Researcher: The target is the cytochrome b6-f complex iron-sulfur subunit of Mucispirillum schaedleri: MQVLLSKLKRRSLLKLLWLAPFAALYKYLIPKVKKENFISVPLAALPFKGAYLIKDKHTGIIKNNEGIKVFSISCTHLGCVLNVENDKFICPCHGSVFDLEGSVLKGPALKPLKHLEYKIENENIIVYI

The starting nanobody, numbered sequentially, is: QVQLVETGGGLVQPGGSLKLSCAASGSISNIALVGWYRQAPGKQRELVATMTSAGNAQSEDSVKGRFTISRDNAKNTVYLQMNSLKPEDTAVYYCNAIPYGDPGGPYWGQGTQVTVSS

The two are predicted to dock like this:
């Protein structure tokens, strides 16, 4: 009886050791999760209206007269990070100016700001960058 | 797709009250952010009040203490209670909805006229 129970315990341990290569194969066979670059911001952190800037991610979230819009705040001239002053985007590098709809008001930039897609989940705004 | 219809506008004397309603065709529980906007003649549309599905409400300073946004999920309706109305509150009032997830939008109603006049 004691030897048989010892053999069953050893067989269970050996079966667990056989699972190790399947665990490694399983990890190899699991598709890599596509890396998505995104920012998550609580809705409560947004101002009632105006701009919420995430400068290290080159992202601006704007509440305006059309609801919520999200822009890349990389200047369309040469990619400097924009500031917001007096309800406008201002490029500190070469003086381009954009309105809060992303349209060019003053060059040298010629193209409007890039729109970023977003969704709202669990009381957060999720921005895809 | 959400369809929104505003009702409850009209003519009222200064100091009066109105309650606006915004009925949604879809479930309002799928709406992450509702808002009331207004547009006076010759002016840009402006944000008046917002509410999240969690009930977090914000409003413009000029209407704080006078206007209250609320929602009734059972009736699929958002309200704007407007008290102590002033002539400068005269505008077309629009409701707006931003749903959860990745649909288009925001969605807008057609508006309801509010006129505050002696």
């Amino acid at each position: 009886m004691q030897v048989l129970l010892s053999k069953l315990k050893r067989r269970s341990l050996l079966k667990l050791l056989w699972l190790a290569p399947f665990a490694a194969l399983y990890k190899y066979l699991i598709p890599k999760v596509k890396k998505e670059n995104f920012i998550s911001v609580p809705l409560a952190a947004l101002p009632f209206k105006g701009a919420y800037l995430i400068k290290d991610k080159h992202t601006g979230i704007i509440k305006n007269n059309e609801g919520i819009k999200v822009f890349s705040i990389s200047c369309t001239h040469l990619g400097c990070v924009l500031n917001v002053e007096n309800d406008k985007f201002i490029c500190p590098c070469h003086g381009s100016v954009f309105d809060l709809e992303g349209s060019v008001l003053k060059g040298p930039a010629l193209k409007p700001l890039k729109h970023l897609e977003y969704k709202i989940e669990n009381e957060n705004i999720i921005v895809y960058i | 797709q959400v369809q929104l219809v505003e009702t409850g506008g009209g003519l009222v004397q200064p100091g009066g009250s109105l309650k606006l309603s915004c009925a949604a065709s879809g479930s309002i529980s799928n709406i992450a952010l509702v808002g009331w906007y207004r547009q006076a003649p010759g002016k840009q549309r402006e944000l008046v009040a917002t509410m999240t599905s969690a009930g977090n409400a914000q409003s413009e300073d000029s209407v704080k203490g006078r206007f209250t946004i609320s929602r009734d999920n059972a009736k699929n309706t958002v309200y704007l209670q407007m008290n102590s109305l002033k002539p400068e509150d005269t505008a077309v009032y629009y409701c707006n909805a931003i749903p959860y997830g990745d649909p288009g939008g925001p969605y807008w109603g057609q508006g309801t006229q509010v006129t505050v006049s002696s």

Where do they meet?

Modeller: The binder's CDR3 lies against target Ile68 and Ile120, its CDR2 reaches Leu43 and Glu123, and its framework covers Phe48 and Asn65. All structures and binding changes here are computed, not measured. Each variant is compared with the reference, the best design so far.

Researcher: Do alanine 32 to leucine and tyrosine 100 to leucine make a better binder?

Modeller: No, a poorer one is predicted. Both original residues pack against target Ile120, and Tyr100 hydrogen-bonds to Glu123. The variant cannot be placed reliably, so contacts offer no explanation.

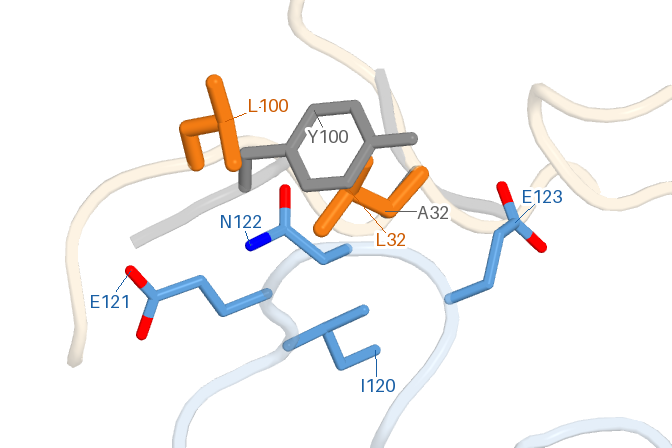
Leucines 32 and 100 near Ile120 and Glu123, with old side chains gray, new ones orange and target residues blue. Each close-up shows one of several predicted models, with close polar atoms joined by dashes; the description keeps to bonds found in a majority of the models.

Researcher: Do alanine 32 to proline and threonine 52 to serine undermine the reference?

Modeller: Yes, predicted binding falls. Pro32 still meets target Ile120, but Ser52, lacking threonine's methyl, loses target Leu43. Binder Gly101 also loses its backbone bond to Ile120.

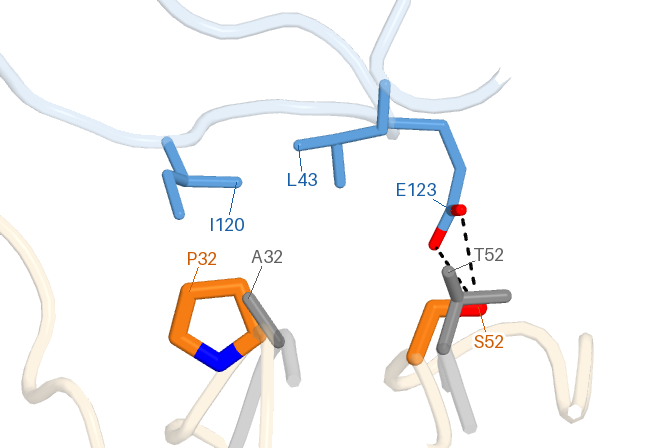
Proline 32 and serine 52 with target Leu43, Ile120 and Glu123.

Researcher: Briefly, tyrosine 100 to phenylalanine with glycine 101 to lysine?

Modeller: They impair modelled binding. Phe100 keeps the packing but has no hydroxyl for target Glu123, and Lys101 gives up the backbone bond to Ile120. Either could be responsible.

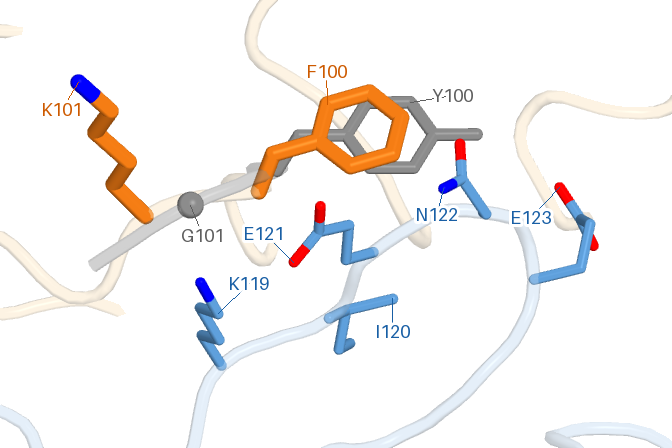
Phenylalanine 100 and lysine 101 near target Ile120 and Glu123.

Researcher: True or false: serine 59 to tyrosine with isoleucine 98 to leucine costs binding.

Modeller: False; predicted binding is retained, and the reference stands. Leu98, similarly hydrophobic, covers target Ile68 and Ile120 as isoleucine does. Position 59 only grazes Phe48 either way.

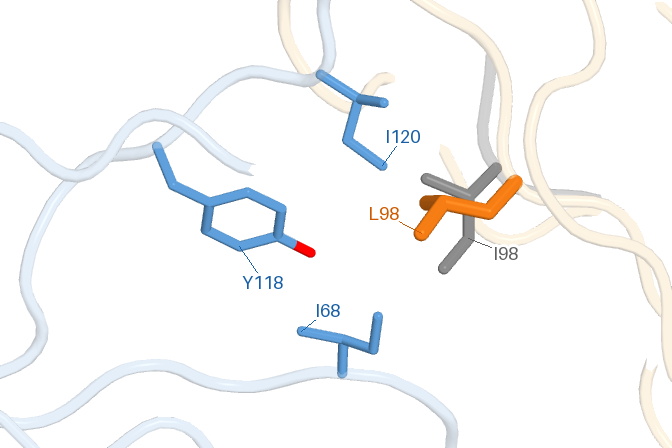
Leucine 98 with target Ile68, Tyr118 and Ile120.

Researcher: Is the binder better with isoleucine 28 to leucine and proline 106 to alanine?

Modeller: Yes, by prediction, and this becomes the reference. Position 28 stays off the target and 106 still just brushes Glu66. The effect may be indirect: binder Tyr37 and Gln58 gain hydrogen bonds to the target backbone at Asn64 and Leu46.

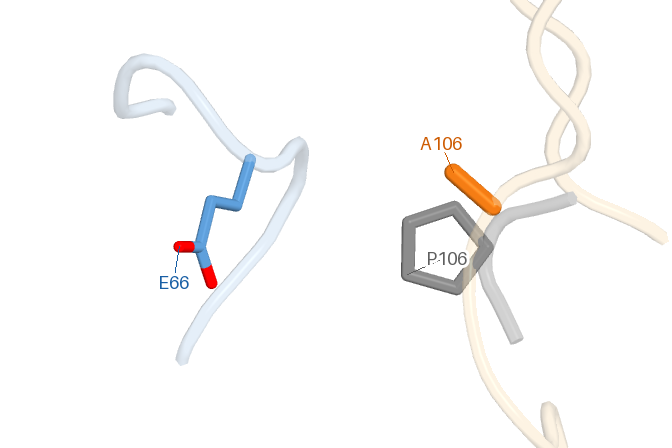
Alanine 106 near target Glu66.

Researcher: Do serine 53 to asparagine and asparagine 56 to tyrosine weaken that?

Modeller: No, they build on it in the model, and both are kept. Asn53 loses serine's hydrogen bond to target Glu123, but Tyr56 rests on helical Ala44, which asparagine hardly reaches. The ring's packing plausibly outweighs the loss.

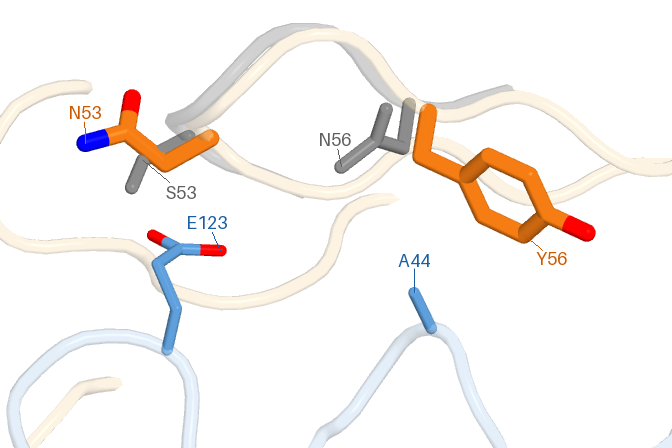
Asparagine 53 and tyrosine 56 with target Glu123 and Ala44.

Researcher: And leucine 33 to phenylalanine with aspartate 102 to arginine?

Modeller: They impair predicted binding. Phe33 extends its packing from target Ile68 to Leu43 and Lys63. Arg102, replacing a barely engaged aspartate, forms a salt bridge with Glu117 and meets Tyr128. These gains leave the decline unexplained.

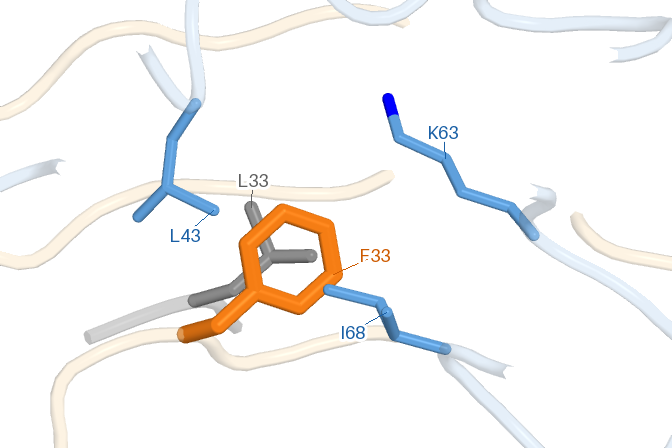
Phenylalanine 33 with target Leu43, Lys63 and Ile68.

Researcher: Would alanine 54 to glycine with glycine 101 to serine cost binding?

Modeller: No, computed binding improves, giving a new reference. Gly54 trades packing on target Glu123 for a backbone hydrogen bond to it, while binder Thr52 regains Leu43 and Glu123. Glycine's flexibility may help CDR2 settle. Ser101 loses the backbone bond to Ile120, which therefore seems dispensable.

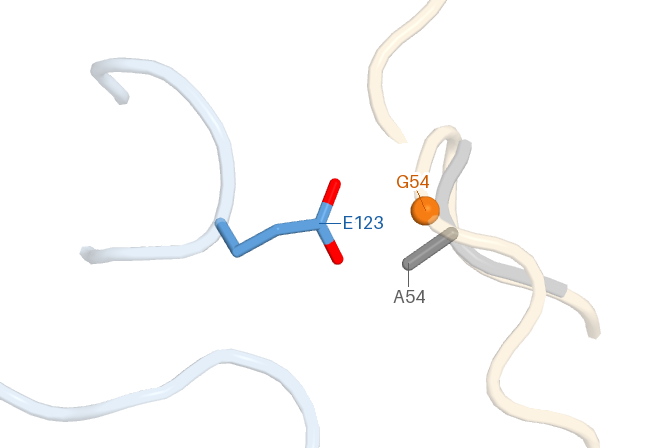
Glycine 54 beside target Glu123.

Researcher: Do threonine 52 to isoleucine and glutamine 58 to tyrosine give a better binder?

Modeller: No, a far poorer one is expected. Ile52 still touches target Leu43 but cannot hydrogen-bond to Glu123. Tyr58 loses glutamine's hold on Phe48 and the Leu46 backbone, and binder Glu60 loses its salt bridge with Lys49. Losing several polar anchors together may be the cause.

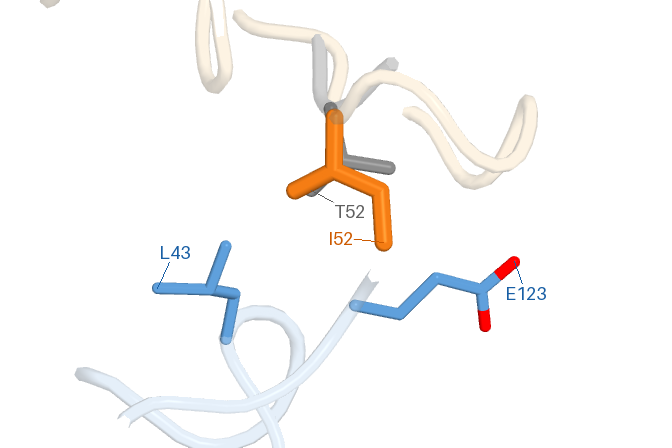
Isoleucine 52 with target Leu43 and Glu123.

Researcher: Do glycine 54 to tyrosine and serine 59 to tyrosine undermine the reference?

Modeller: No, they keep pace in the prediction, but are not adopted. Tyr54 preserves the backbone bond to target Glu123, so that bond does not require glycine. Its added packing and hydrogen bond with Asn122 bring no net gain, and Tyr59 again only skims Phe48.

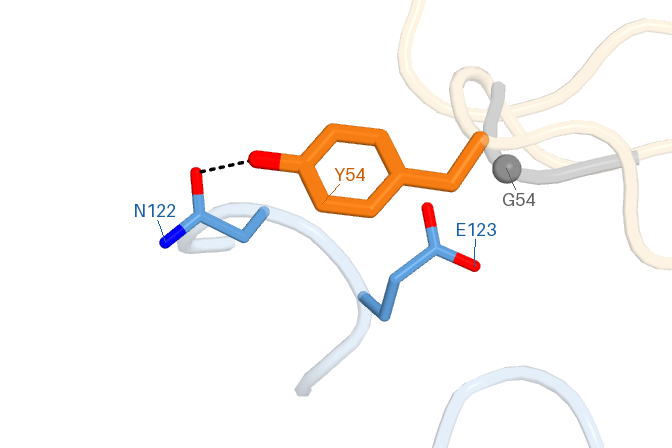
Tyrosine 54 with target Asn122 and Glu123.

Researcher: What about leucine 33 to isoleucine with proline 99 to leucine?

Modeller: They improve modelled binding and join the reference. Position 33 shifts from target Lys63 to Leu43, arguably a better hydrophobic partner, and binder Tyr37 gains a bond to the Asn65 backbone. Position 99 has no stable contact before or after, though it could reshape CDR3.

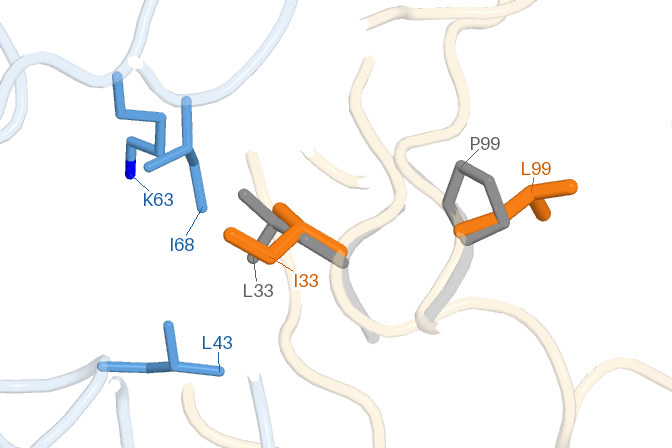
Isoleucine 33 and leucine 99, with target Leu43, Lys63 and Ile68.

Researcher: True or false: isoleucine 98 to alanine with alanine 106 to leucine loses binding.

Modeller: True, and the predicted loss is large. Ala98 no longer reaches target Gly67. Leu106 keeps the backbone bond to Glu66 and spreads onto Asn65 and Gly67, while binder Tyr37 loses Asn65 altogether. A cavity at 98 or crowding from 106 could explain it.

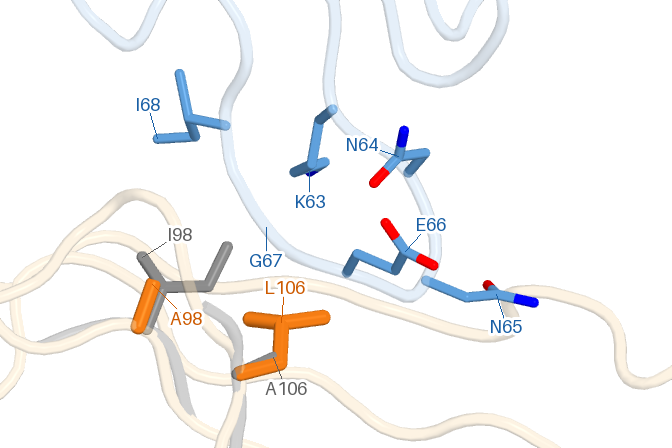
Alanine 98 and leucine 106 along target Lys63 to Ile68.

Researcher: Is the binder better with valine 34 to isoleucine and glycine 105 to asparagine?

Modeller: No, it is predicted to be on par, so the reference stays. Position 34 remains away from the target, and Asn105, like glycine, only brushes Glu66. Binder Pro103 loses a backbone bond to Tyr118 without evident cost.

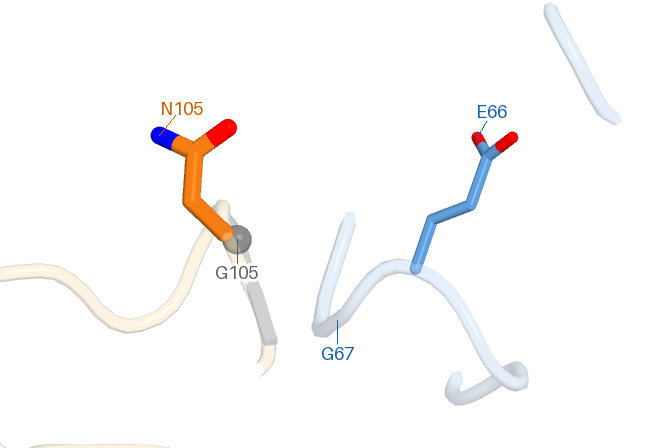
Asparagine 105 near target Glu66 and Gly67.

Researcher: Do proline 103 to tryptophan and glycine 105 to methionine undermine it?

Modeller: Yes, severely, in the model. Pro103 packs against target Tyr118 and Ile120 and pairs backbones with Ile68, whereas Trp103 keeps only a backbone bond to Tyr118. Met105 stays peripheral, and binder Ala32 and Tyr37 lose their contacts. Proline's compact ring may be what seats this loop.

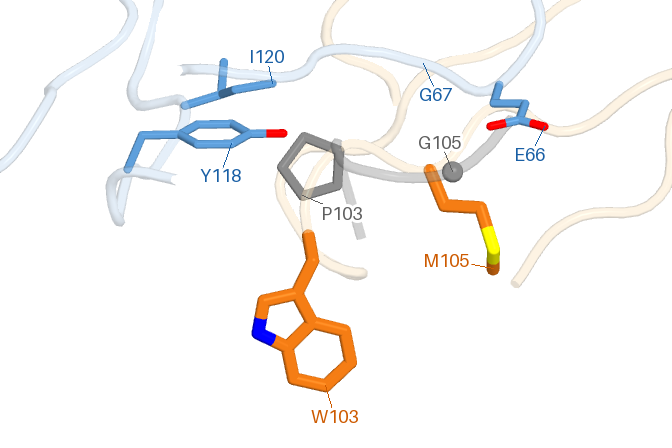
Tryptophan 103 and methionine 105 with target Glu66, Tyr118 and Ile120.

Researcher: Briefly, glycine 54 to valine with proline 103 to lysine?

Modeller: They sharply impair computed binding. Val54 touches target Glu123 but loses the backbone bond. Lys103 sheds the same contacts as tryptophan, which again points to proline, though neither variant changes it alone.

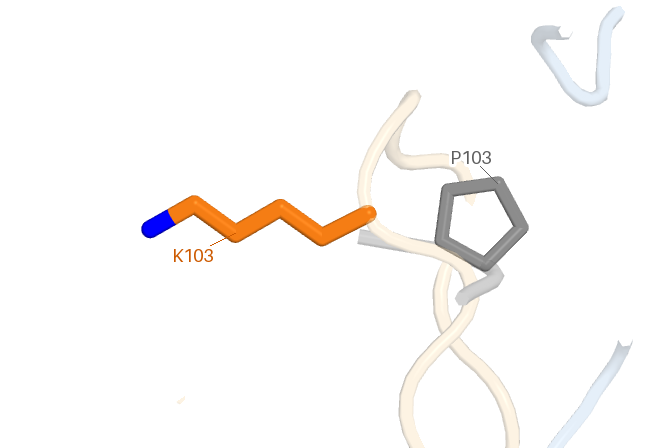
Lysine 103, with the old binder laid onto the new pose and no target residue close enough to draw.

Researcher: Would threonine 52 to serine with tyrosine 100 to isoleucine cost binding?

Modeller: No, predicted binding holds, and the reference is unchanged. Ser52 keeps target Leu43 this time but loses its bond to Glu123. Ile100 keeps Ile120 but loses Asn122. New bonds from binder Gln58 to the Leu46 and Phe48 backbone may compensate.

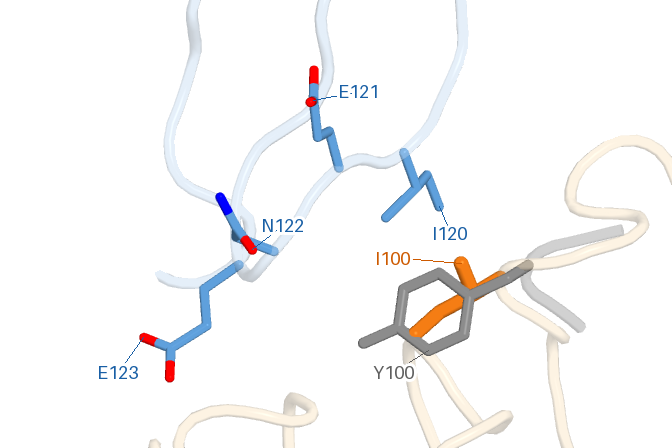
Isoleucine 100 near target Ile120 and Asn122.

Researcher: Which design is best overall?

Modeller: The one carrying Leu28, Ile33, Asn53, Gly54, Tyr56, Leu99, Ser101 and Ala106. It is predicted to bind far better than the start, with a confidently modelled interface: QVQLVETGGGLVQPGGSLKLSCAASGSLSNIAIVGWYRQAPGKQRELVATMTNGGYAQSEDSVKGRFTISRDNAKNTVYLQMNSLKPEDTAVYYCNAILYSDPGGAYWGQGTQVTVSS

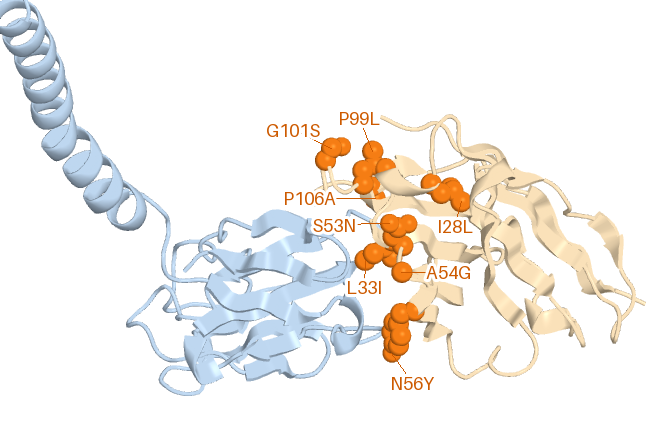
The final complex, target pale blue and binder pale orange, with changed side chains as orange spheres.

Researcher: So what does this target want?

Modeller: The predictions favor hydrophobic packing edged with hydrogen bonds, though paired mutations leave individual credit uncertain. Target Ile120 and Tyr118 suit binder Pro103, with Ala32 and a sizeable hydrophobic residue at 100 also covering Ile120. Leu43 and Ala44 suit Ile33 and Tyr56, while Glu123 suits a small hydroxyl residue at 52 and a backbone bond from 54. Phe48 takes binder Leu47, Gln58 and Glu60. The target's Asn65 to Gly67 loop takes Tyr37, Trp108, a branched hydrophobe at 98 and a small residue at 106.

The predictions argue against replacing Pro103, shrinking 98 while enlarging 106, or putting bulkier, less polar residues at 52 and 58 together. Extra contacts alone do not ensure better predicted binding.